Scientist: Here are an antibody Fv and its target, a DUF6471 domain-containing protein from Comamonadaceae, each chain numbered sequentially.

Target: MTTRTTAASSSQTPEWAEWEELAWSTLVDAMKQHKVGYKVLSRELEKFGIYESPGQLNRKVNRKKFSAAFLLACLEAIDPDGEG

Starting design: VH: DVQLQESGPSLVKPSQTLSLTCSVTGDSITSKQWSWIRKFPGNRLEYMGYVLRVGLTYYNPSLKSRISITRDTSKNQYYLDLNSVTTEDTATYYCANRSLRYWGQGTLVTVSA VL: DIVLTQSPATLSVTPGNSVSLSCRASQSVESYLHWYQQKSHESPRLLIKFATTSLSGIPSRFSGSGSGTDFTLSINSVETEDFGMYFCQQSFSNPFTFGGGTKLEIK

Predicted complex (target, then binder):
């Protein structure tokens, strides 16, 4: 069986694209589960010394190419009591 | 059920380091953010600082040069070290999670010569 | 630092009467204001989080209101077990701070 790389994967590695989508869904799902919008996320990140407006956060999250550090800080800001 | 218990000396001499342990049961130390609070004579409460799940710390600026909060995940404990104490550090010390939902019983630490 | 001023410092009440405790912030804390009860020889107990949200297991006679800089804890029909200290605390910005407390005592 011969298969060729699709156009979506021919110019970049498919494994990163799937990992980027997973990072995005991990963050958005955590926000949904804990009912945390970008205004609250902005407030909590400010307590860590990270100054980003709700609009900046929305754009950065939805570009799906945010850094590992950004992801860790956002997950830390969501549900600080670990109540699930 | 999350439970916290403070332990350590009840008497510390001026200029020494006050060291306390918070033992946590019913949850992993890495699943929550944890804090230290103290209550002075006269009912004044102070939020001393907290440690994040990832291990970073945030300290009250009034204590920043003297305070350290650390964890030992293998013992499921976290710690307070307060350096160079004076009689003004006499207080009841509490461990708690960051949002102060779960509290230890408190331990009185007296600083005197 | 955000200063929280609680008034009155002491409130004497006959059981069965209702009371209101005030907490005023030196700047807006939005709704990041929490109320605690501390009885003699006990640890503080979180009653109300985010100005108005009662914790599970807290008697319905306790309620919170306010936002911004002006907050109230109301105790409807005070019971004998309610006597003790009440503190407000802000989590809007570091360092988190407490009010000076209101002592609720029997008249």
């Amino acid at each position: 069986m011969t298969t060729r790389t699709t156009a979506a994967s021919s110019s970049q590695t498919p494994e990163w694209a799937e990992w980027e989508e997973l990072a995005w869904s991990t963050l958005v799902d955590a926000m949904k589960q804990h009912k945390v919008g970008y205004k609250v996320l902005s407030r909590e990140l400010e307590k860590f010394g990270i100054y980003e407006s709700p609009g900046q956060l929305n754009r950065k999250v939805n570009r799906k190419k945010f850094s590992a550090a950004f992801l860790l800080a956002c997950l830390e800001a969501i549900d600080p009591d670990g109540e699930g | 059920d999350v439970q916290l218990q403070e332990s350590g000396p009840s008497l510390v001499k001026p200029s020494q380091t006050l060291s306390l342990t918070c033992s946590v049961t019913g949850d992993s130390i890495t699943s929550k953010q944890w804090s230290w609070i103290r209550k002075f004579p006269g009912n004044r409460l102070e939020y001393m600082g907290y440690v994040l799940r990832v291990g970073l710390t945030y300290y009250n600026p009034s204590l920043k040069s003297r305070i350290s909060i650390t964890r030992d995940t293998s013992k499921n404990q976290y710690y307070l070290d307060l350096n160079s104490v004076t009689t003004e550090d006499t207080a009841t010390y509490y461990c708690a999670n960051r949002s102060l939902r779960y509290w230890g019983q408190g331990t009185l630490v007296t600083v005197s010569a | 630092d955000i200063v929280l001023t609680q008034s009155p410092a002491t409130l004497s009440v006959t059981p069965g009467n209702s009371v209101s405790l005030s907490c005023r912030a030196s700047q807006s804390v939005e709704s990041y204001l929490h109320w605690y009860q501390q009885k003699s020889h006990e640890s503080p107990r979180l009653l109300i989080k985010f100005a108005t949200t009662s914790l599970s297991g807290i008697p319905s006679r306790f309620s919170g209101s306010g936002s911004g800089t002006d907050f109230t804890l109301s105790i409807n029909s005070v019971e004998t077990e309610d006597f003790g200290m009440y503190f407000c605390q802000q989590s809007f910005s570091n360092p988190f701070t407490f009010g000076g407390g209101t002592k609720l005592e029997i008249k």

How does it sit?

Colleague: VH meets the target's helical residues Phe48 and Glu76 and the loop from Asp79 to Asp81, while VL lies against Arg43 and Lys47. Every structure and change in binding here comes from computation, not measurement.

Scientist: What does VL Glu30Asp, in CDR-L1, do?

Colleague: Predicted binding hardly moves. Glu30 only grazes the target's Lys39, and the shorter aspartate makes no lasting contact, so there seems little to lose. The starting design remains the incumbent, the best so far.

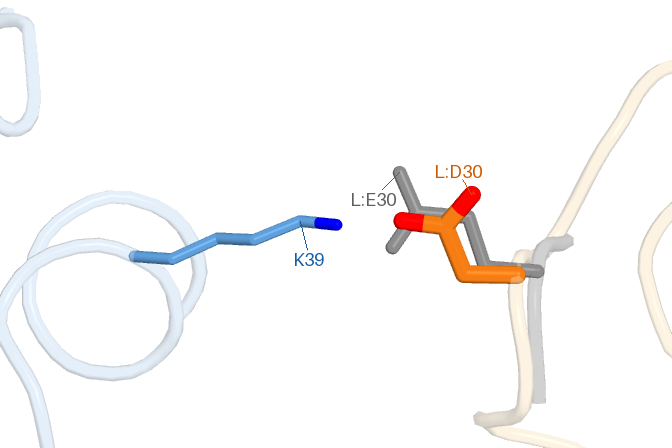
VL Glu30Asp near Lys39, with the old side chain gray, the new one orange and target residues blue. The close-ups each come from a single predicted structure, whose polar contacts are dashed; some don't hold up in repeat predictions, and the text doesn't count them.

Scientist: And VH Tyr50Phe/Leu52Met, in CDR-H2?

Colleague: Predicted binding is about the same, so neither is kept. Tyr50 brushes the target's Lys47, whereas phenylalanine rests against Phe48. Methionine covers Phe48 and Glu76 as leucine does. Elsewhere, VH Arg53 gains contact with Pro80, but VH Arg98 loses its salt bridge to Glu44 and VL Phe96 leaves Lys47. Gains and losses may cancel.

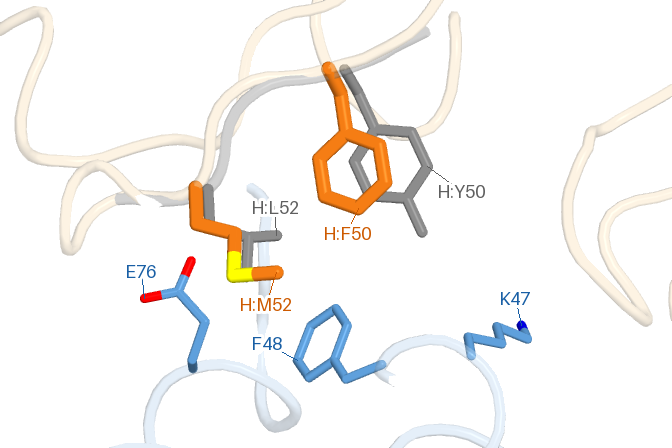
VH Tyr50Phe/Leu52Met with target Lys47, Phe48 and Glu76.

Scientist: What about VH Tyr58Ile with VL Phe92Trp?

Colleague: Predicted binding is stronger, and the pair becomes the incumbent. In CDR-H2, isoleucine gives up tyrosine's hydrogen bond to the target's Phe48 backbone but still nestles against that residue. In CDR-L3, tryptophan keeps phenylalanine's packing and backbone hydrogen bond with Arg43. Its broader ring may cover arginine better, though this round cannot separate the swaps.

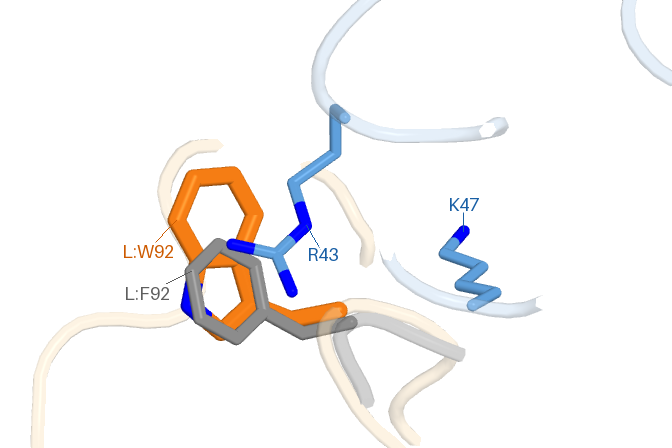
VL Phe92Trp with target Arg43 and Lys47.

Scientist: How does VH Leu52Pro fare?

Colleague: Predicted binding is much weaker, and we keep leucine, which lies against the target's Phe48 and Glu76. The variant has no reliable modelled placement. Proline restricts the backbone, so it may distort the loop that grips Glu76.

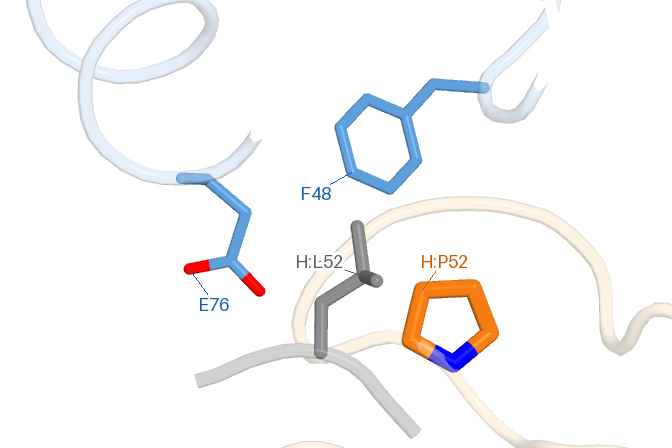
VH Leu52Pro with target Phe48 and Glu76.

Scientist: Suppose we make VH Lys32His, in CDR-H1.

Colleague: That leaves predicted binding essentially unchanged, and lysine stays. Both residues hydrogen-bond to the target's Asp81 backbone, while the packing shifts from Asp81 to Gly82. Lysine's charge appears dispensable.

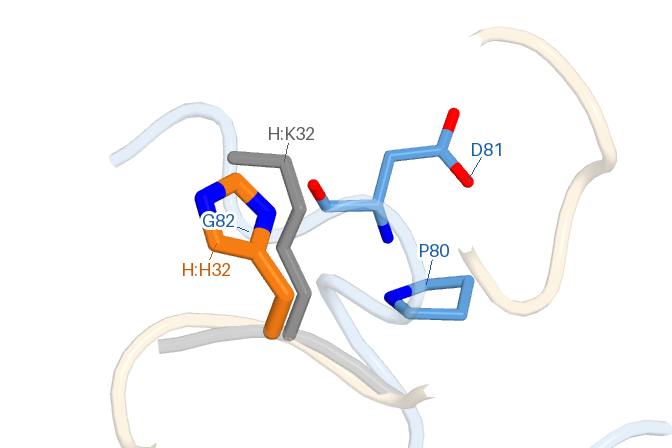
VH Lys32His with target Pro80, Asp81 and Gly82.

Scientist: And VH Arg53Ala/Ser99Thr?

Colleague: Predicted binding is far weaker, so the incumbent holds. Arg53, in CDR-H2, forms a salt bridge with the target's Glu76 and hydrogen-bonds to the backbones of Leu75, Glu76, Asp79 and Pro80. Ser99, in CDR-H3, bonds to Asp81. The variant's position is too uncertain to read contacts from. Losing arginine's network is the likelier cause, but both residues change.

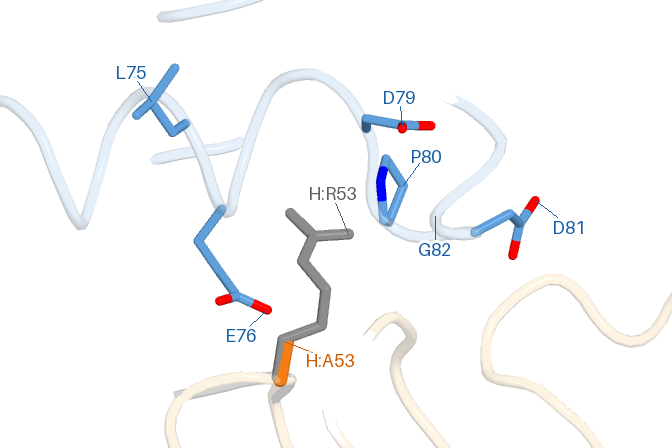
VH Arg53Ala laid onto the earlier design's pose, with target Leu75, Glu76 and Asp79 through Gly82.

Scientist: What happens with VH Asn97Gly?

Colleague: There is no appreciable change in predicted binding, and asparagine stays. Glycine drops this CDR-H3 position's hydrogen bond to the target's Asp81. VH Ser99 also bonds to Asp81 in the incumbent, which may make the loss affordable.

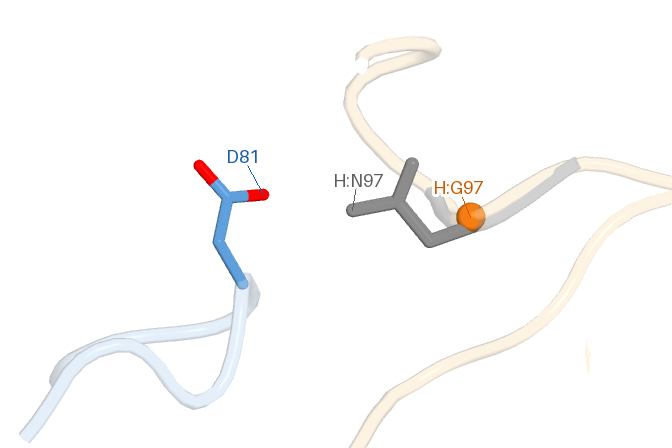
VH Asn97Gly with target Asp81.

Scientist: How about VH Arg53Lys?

Colleague: It makes predicted binding stronger and joins the incumbent. Lysine keeps the packing and its own backbone hydrogen bond with the target's Glu76, and still bonds to the Asp79 backbone. Arginine's salt bridge and other bonds disappear, while VH Ser31 gains a backbone-to-backbone bond with Gly82. Perhaps the slimmer cation lets this acidic loop settle closer, although the contacts alone do not explain the gain.

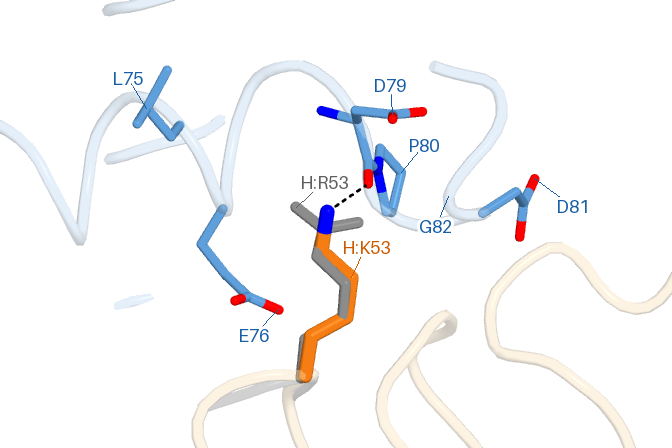
VH Arg53Lys with target Leu75, Glu76 and Asp79 through Gly82.

Scientist: What does VL Phe96His do in CDR-L3?

Colleague: Predicted binding is weaker, so phenylalanine stays. Histidine replaces its packing against the target's Lys47 with a hydrogen bond. VL Asn94 loses its bond to the Lys47 backbone, and VL Tyr32 shifts from Arg43 to Val40. Lysine's long hydrocarbon stem may suit a nonpolar ring better.

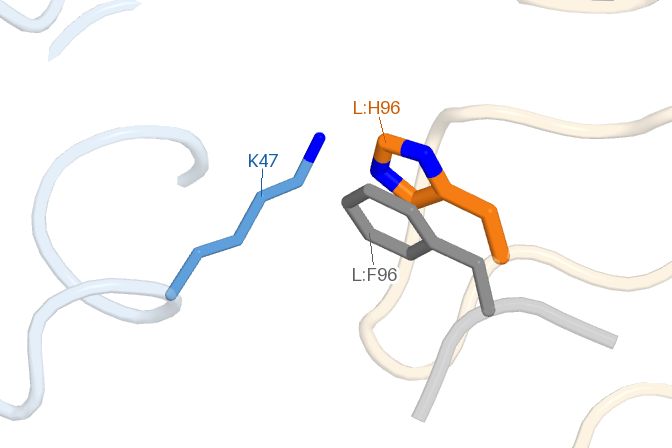
VL Phe96His with target Lys47.

Scientist: And VL Tyr32Leu, in CDR-L1?

Colleague: Much weaker binding is predicted, and the swap is dropped. Tyrosine leans on the target's Arg43, whereas leucine meets Val40. VL Trp92 gains a backbone bond to Lys47, but VL Asn94 loses its bond there and VH Val54 stops packing against Glu76. An aromatic face beside arginine may help seat the whole Fv.

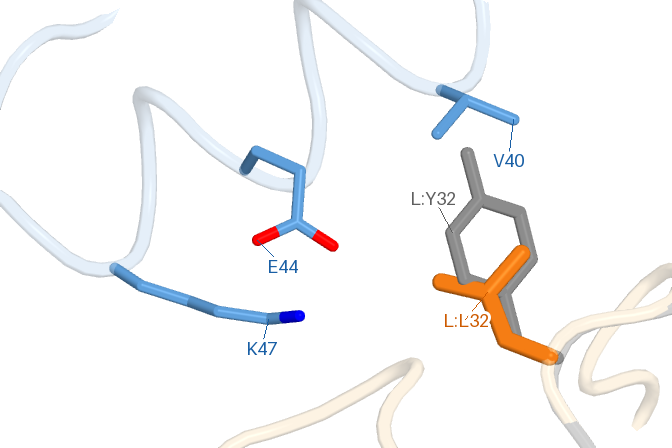
VL Tyr32Leu, with the old binder laid onto the new pose, near target Val40, Glu44 and Lys47.

Scientist: What comes of VH Leu52Val/Ser99Asp?

Colleague: Predicted binding turns far weaker, leaving the incumbent in place. Valine still touches the target's Phe48 and Glu76, but aspartate replaces serine's hydrogen bond to Asp81 with a nearby like charge. Repulsion is a plausible cause, and valine's shorter reach could contribute.

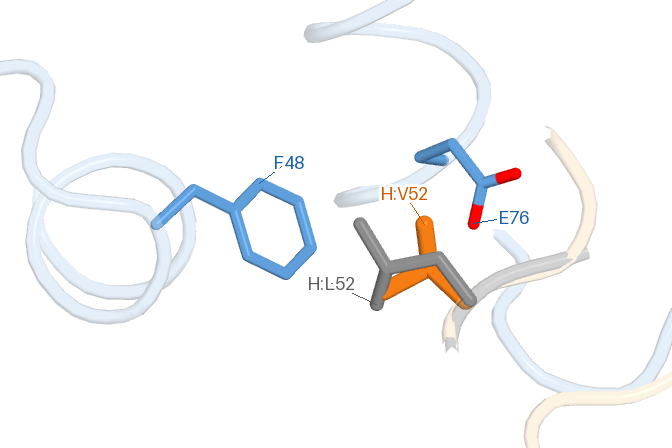
VH Leu52Val with target Phe48 and Glu76.

Scientist: And VH Leu52Phe with VL Ser93Gly?

Colleague: Neither is kept, because predicted binding is much weaker. Phenylalanine meets the target's Phe48 and Glu76 as leucine does, and glycine, like serine, only skims Arg43. These contacts leave the drop unexplained. The ring may fit poorly, or glycine may loosen CDR-L3.

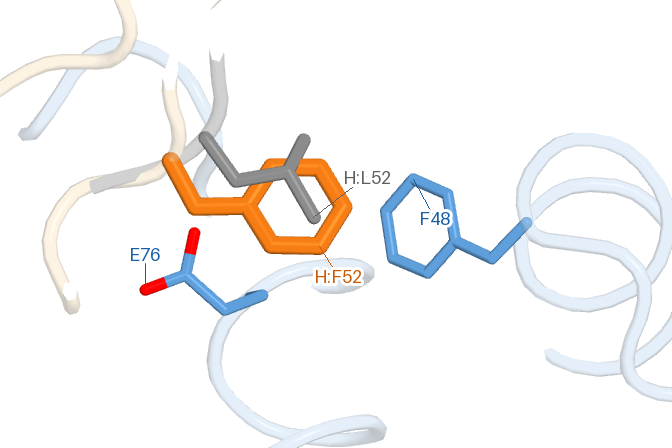
VH Leu52Phe with target Phe48 and Glu76.

Scientist: What about VH Leu52Tyr/Val54His?

Colleague: Predicted binding comes out far weaker, and the incumbent stands. Tyrosine retains leucine's partners. Histidine keeps valine's backbone bond to the target's Glu76 and adds another bond there, but its packing moves to Phe48. Despite gains such as a salt bridge from VH Arg101 to Glu83, VH Ile58 leaves Phe48, VH Gln33 loses its bond to the Glu76 backbone, and VL Tyr32 leaves Arg43. The added bulk may crowd CDR-H2.

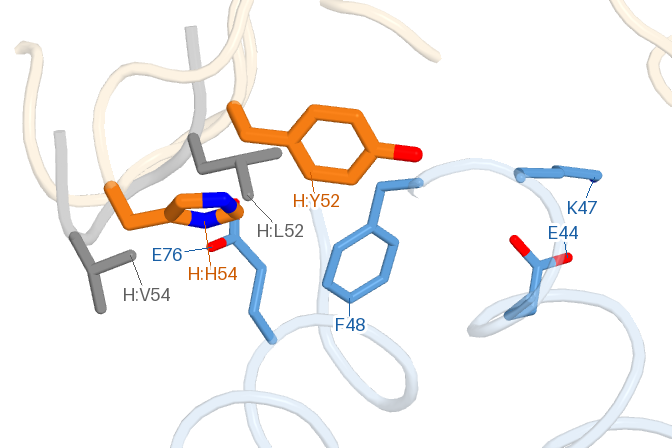
VH Leu52Tyr/Val54His with target Glu44, Lys47, Phe48 and Glu76.

Scientist: What does the reversal VH Ile58Tyr give?

Colleague: Much weaker predicted binding, so isoleucine remains. It sits against the target's Phe48, whereas tyrosine now finds no stable contact, and VH Val54 loses its packing with Glu76. Tyrosine does reach Phe48 in the starting design, so the preference for isoleucine may depend on the other swaps.

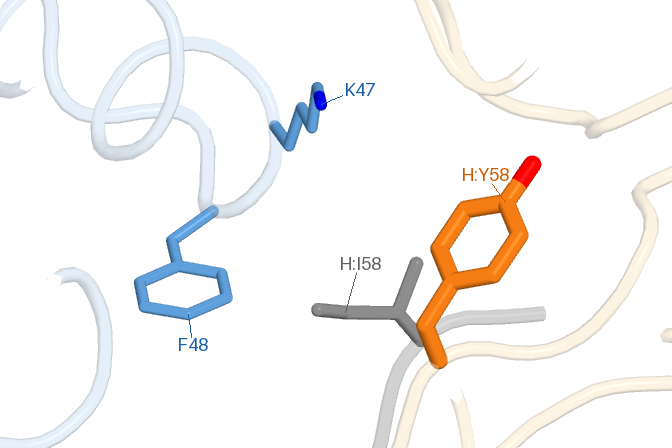
VH Ile58Tyr with target Lys47 and Phe48.

Scientist: And VH Ser31Thr/Ser99Arg?

Colleague: Predicted binding stays roughly level, and both serines remain. In CDR-H1, threonine preserves the bond to the target's Gly82, which uses only backbone atoms. Arginine trades the Asp81 hydrogen bond for contact with Pro80, apparently an even exchange.

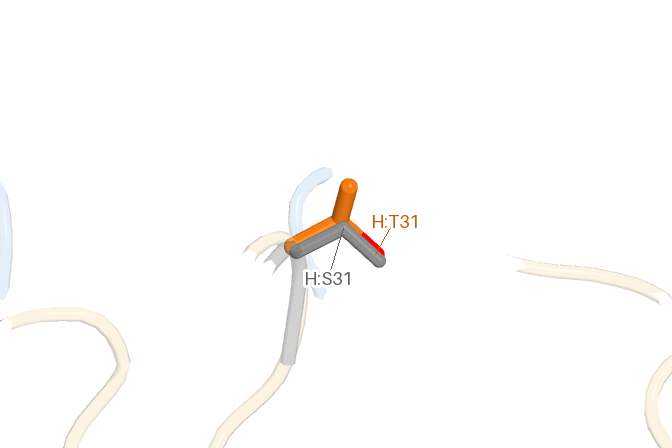
VH Ser31Thr, with no target residue close enough to be drawn.

Scientist: How does VH Ser99Thr with VL Ser91Asp do?

Colleague: Stronger binding is predicted, and both enter the incumbent. Threonine keeps serine's hydrogen bond to the target's Asp81 and adds packing against Pro80 and Asp81, plausibly through its extra methyl. In CDR-L3, aspartate keeps the backbone bond to Lys47. Its charge may suit that lysine, though no salt bridge appears, and neither swap can take sole credit. Threonine's presence here also points to Arg53Ala as the trouble in their earlier pairing.

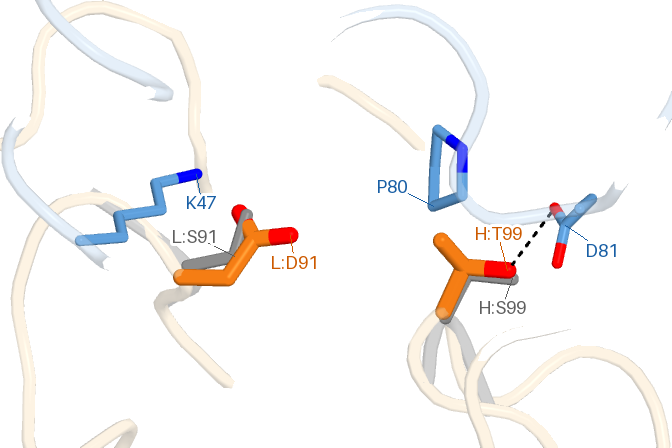
VH Ser99Thr and VL Ser91Asp with target Lys47, Pro80 and Asp81.

Scientist: Which design is best overall?

Colleague: This one, carrying VH Arg53Lys/Tyr58Ile/Ser99Thr and VL Ser91Asp/Phe92Trp. Its predicted binding is far stronger than at the start, with a confidently modelled interface where VH Lys53 also forms a salt bridge to the target's Asp79.

Final design: VH: DVQLQESGPSLVKPSQTLSLTCSVTGDSITSKQWSWIRKFPGNRLEYMGYVLKVGLTIYNPSLKSRISITRDTSKNQYYLDLNSVTTEDTATYYCANRTLRYWGQGTLVTVSA VL: DIVLTQSPATLSVTPGNSVSLSCRASQSVESYLHWYQQKSHESPRLLIKFATTSLSGIPSRFSGSGSGTDFTLSINSVETEDFGMYFCQQDWSNPFTFGGGTKLEIK

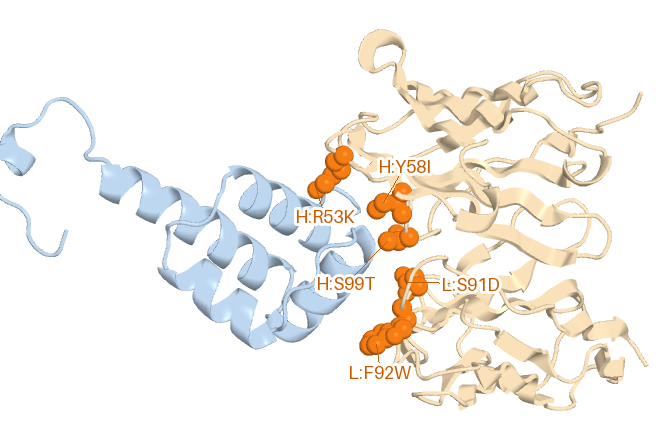
The final complex, with the target pale blue, the binder pale orange and side chains that differ from the start as orange spheres.

Scientist: So what does this target want?

Colleague: The predictions favor aliphatic side chains around its Phe48 and Glu76, supplied by VH Leu52, Val54 and Ile58, with VH Gln33 hydrogen-bonding to Glu76. Its acidic loop suits lysine at VH 53 and, in the best combination, threonine at VH 99. Its Arg43 and Lys47 suit the aromatic rings of VL Tyr32, Trp92 and Phe96, with VL Asp91 alongside. VL 30 and VH 31, 32 and 97 tolerate the swaps tried.

The predictions argue against proline at VH 52, restoring tyrosine at VH 58, leucine at VL 32 and histidine at VL 96. On evidence from paired swaps only, they also discourage valine or aromatics at VH 52, alanine at VH 53 and an acid facing the target's Asp81.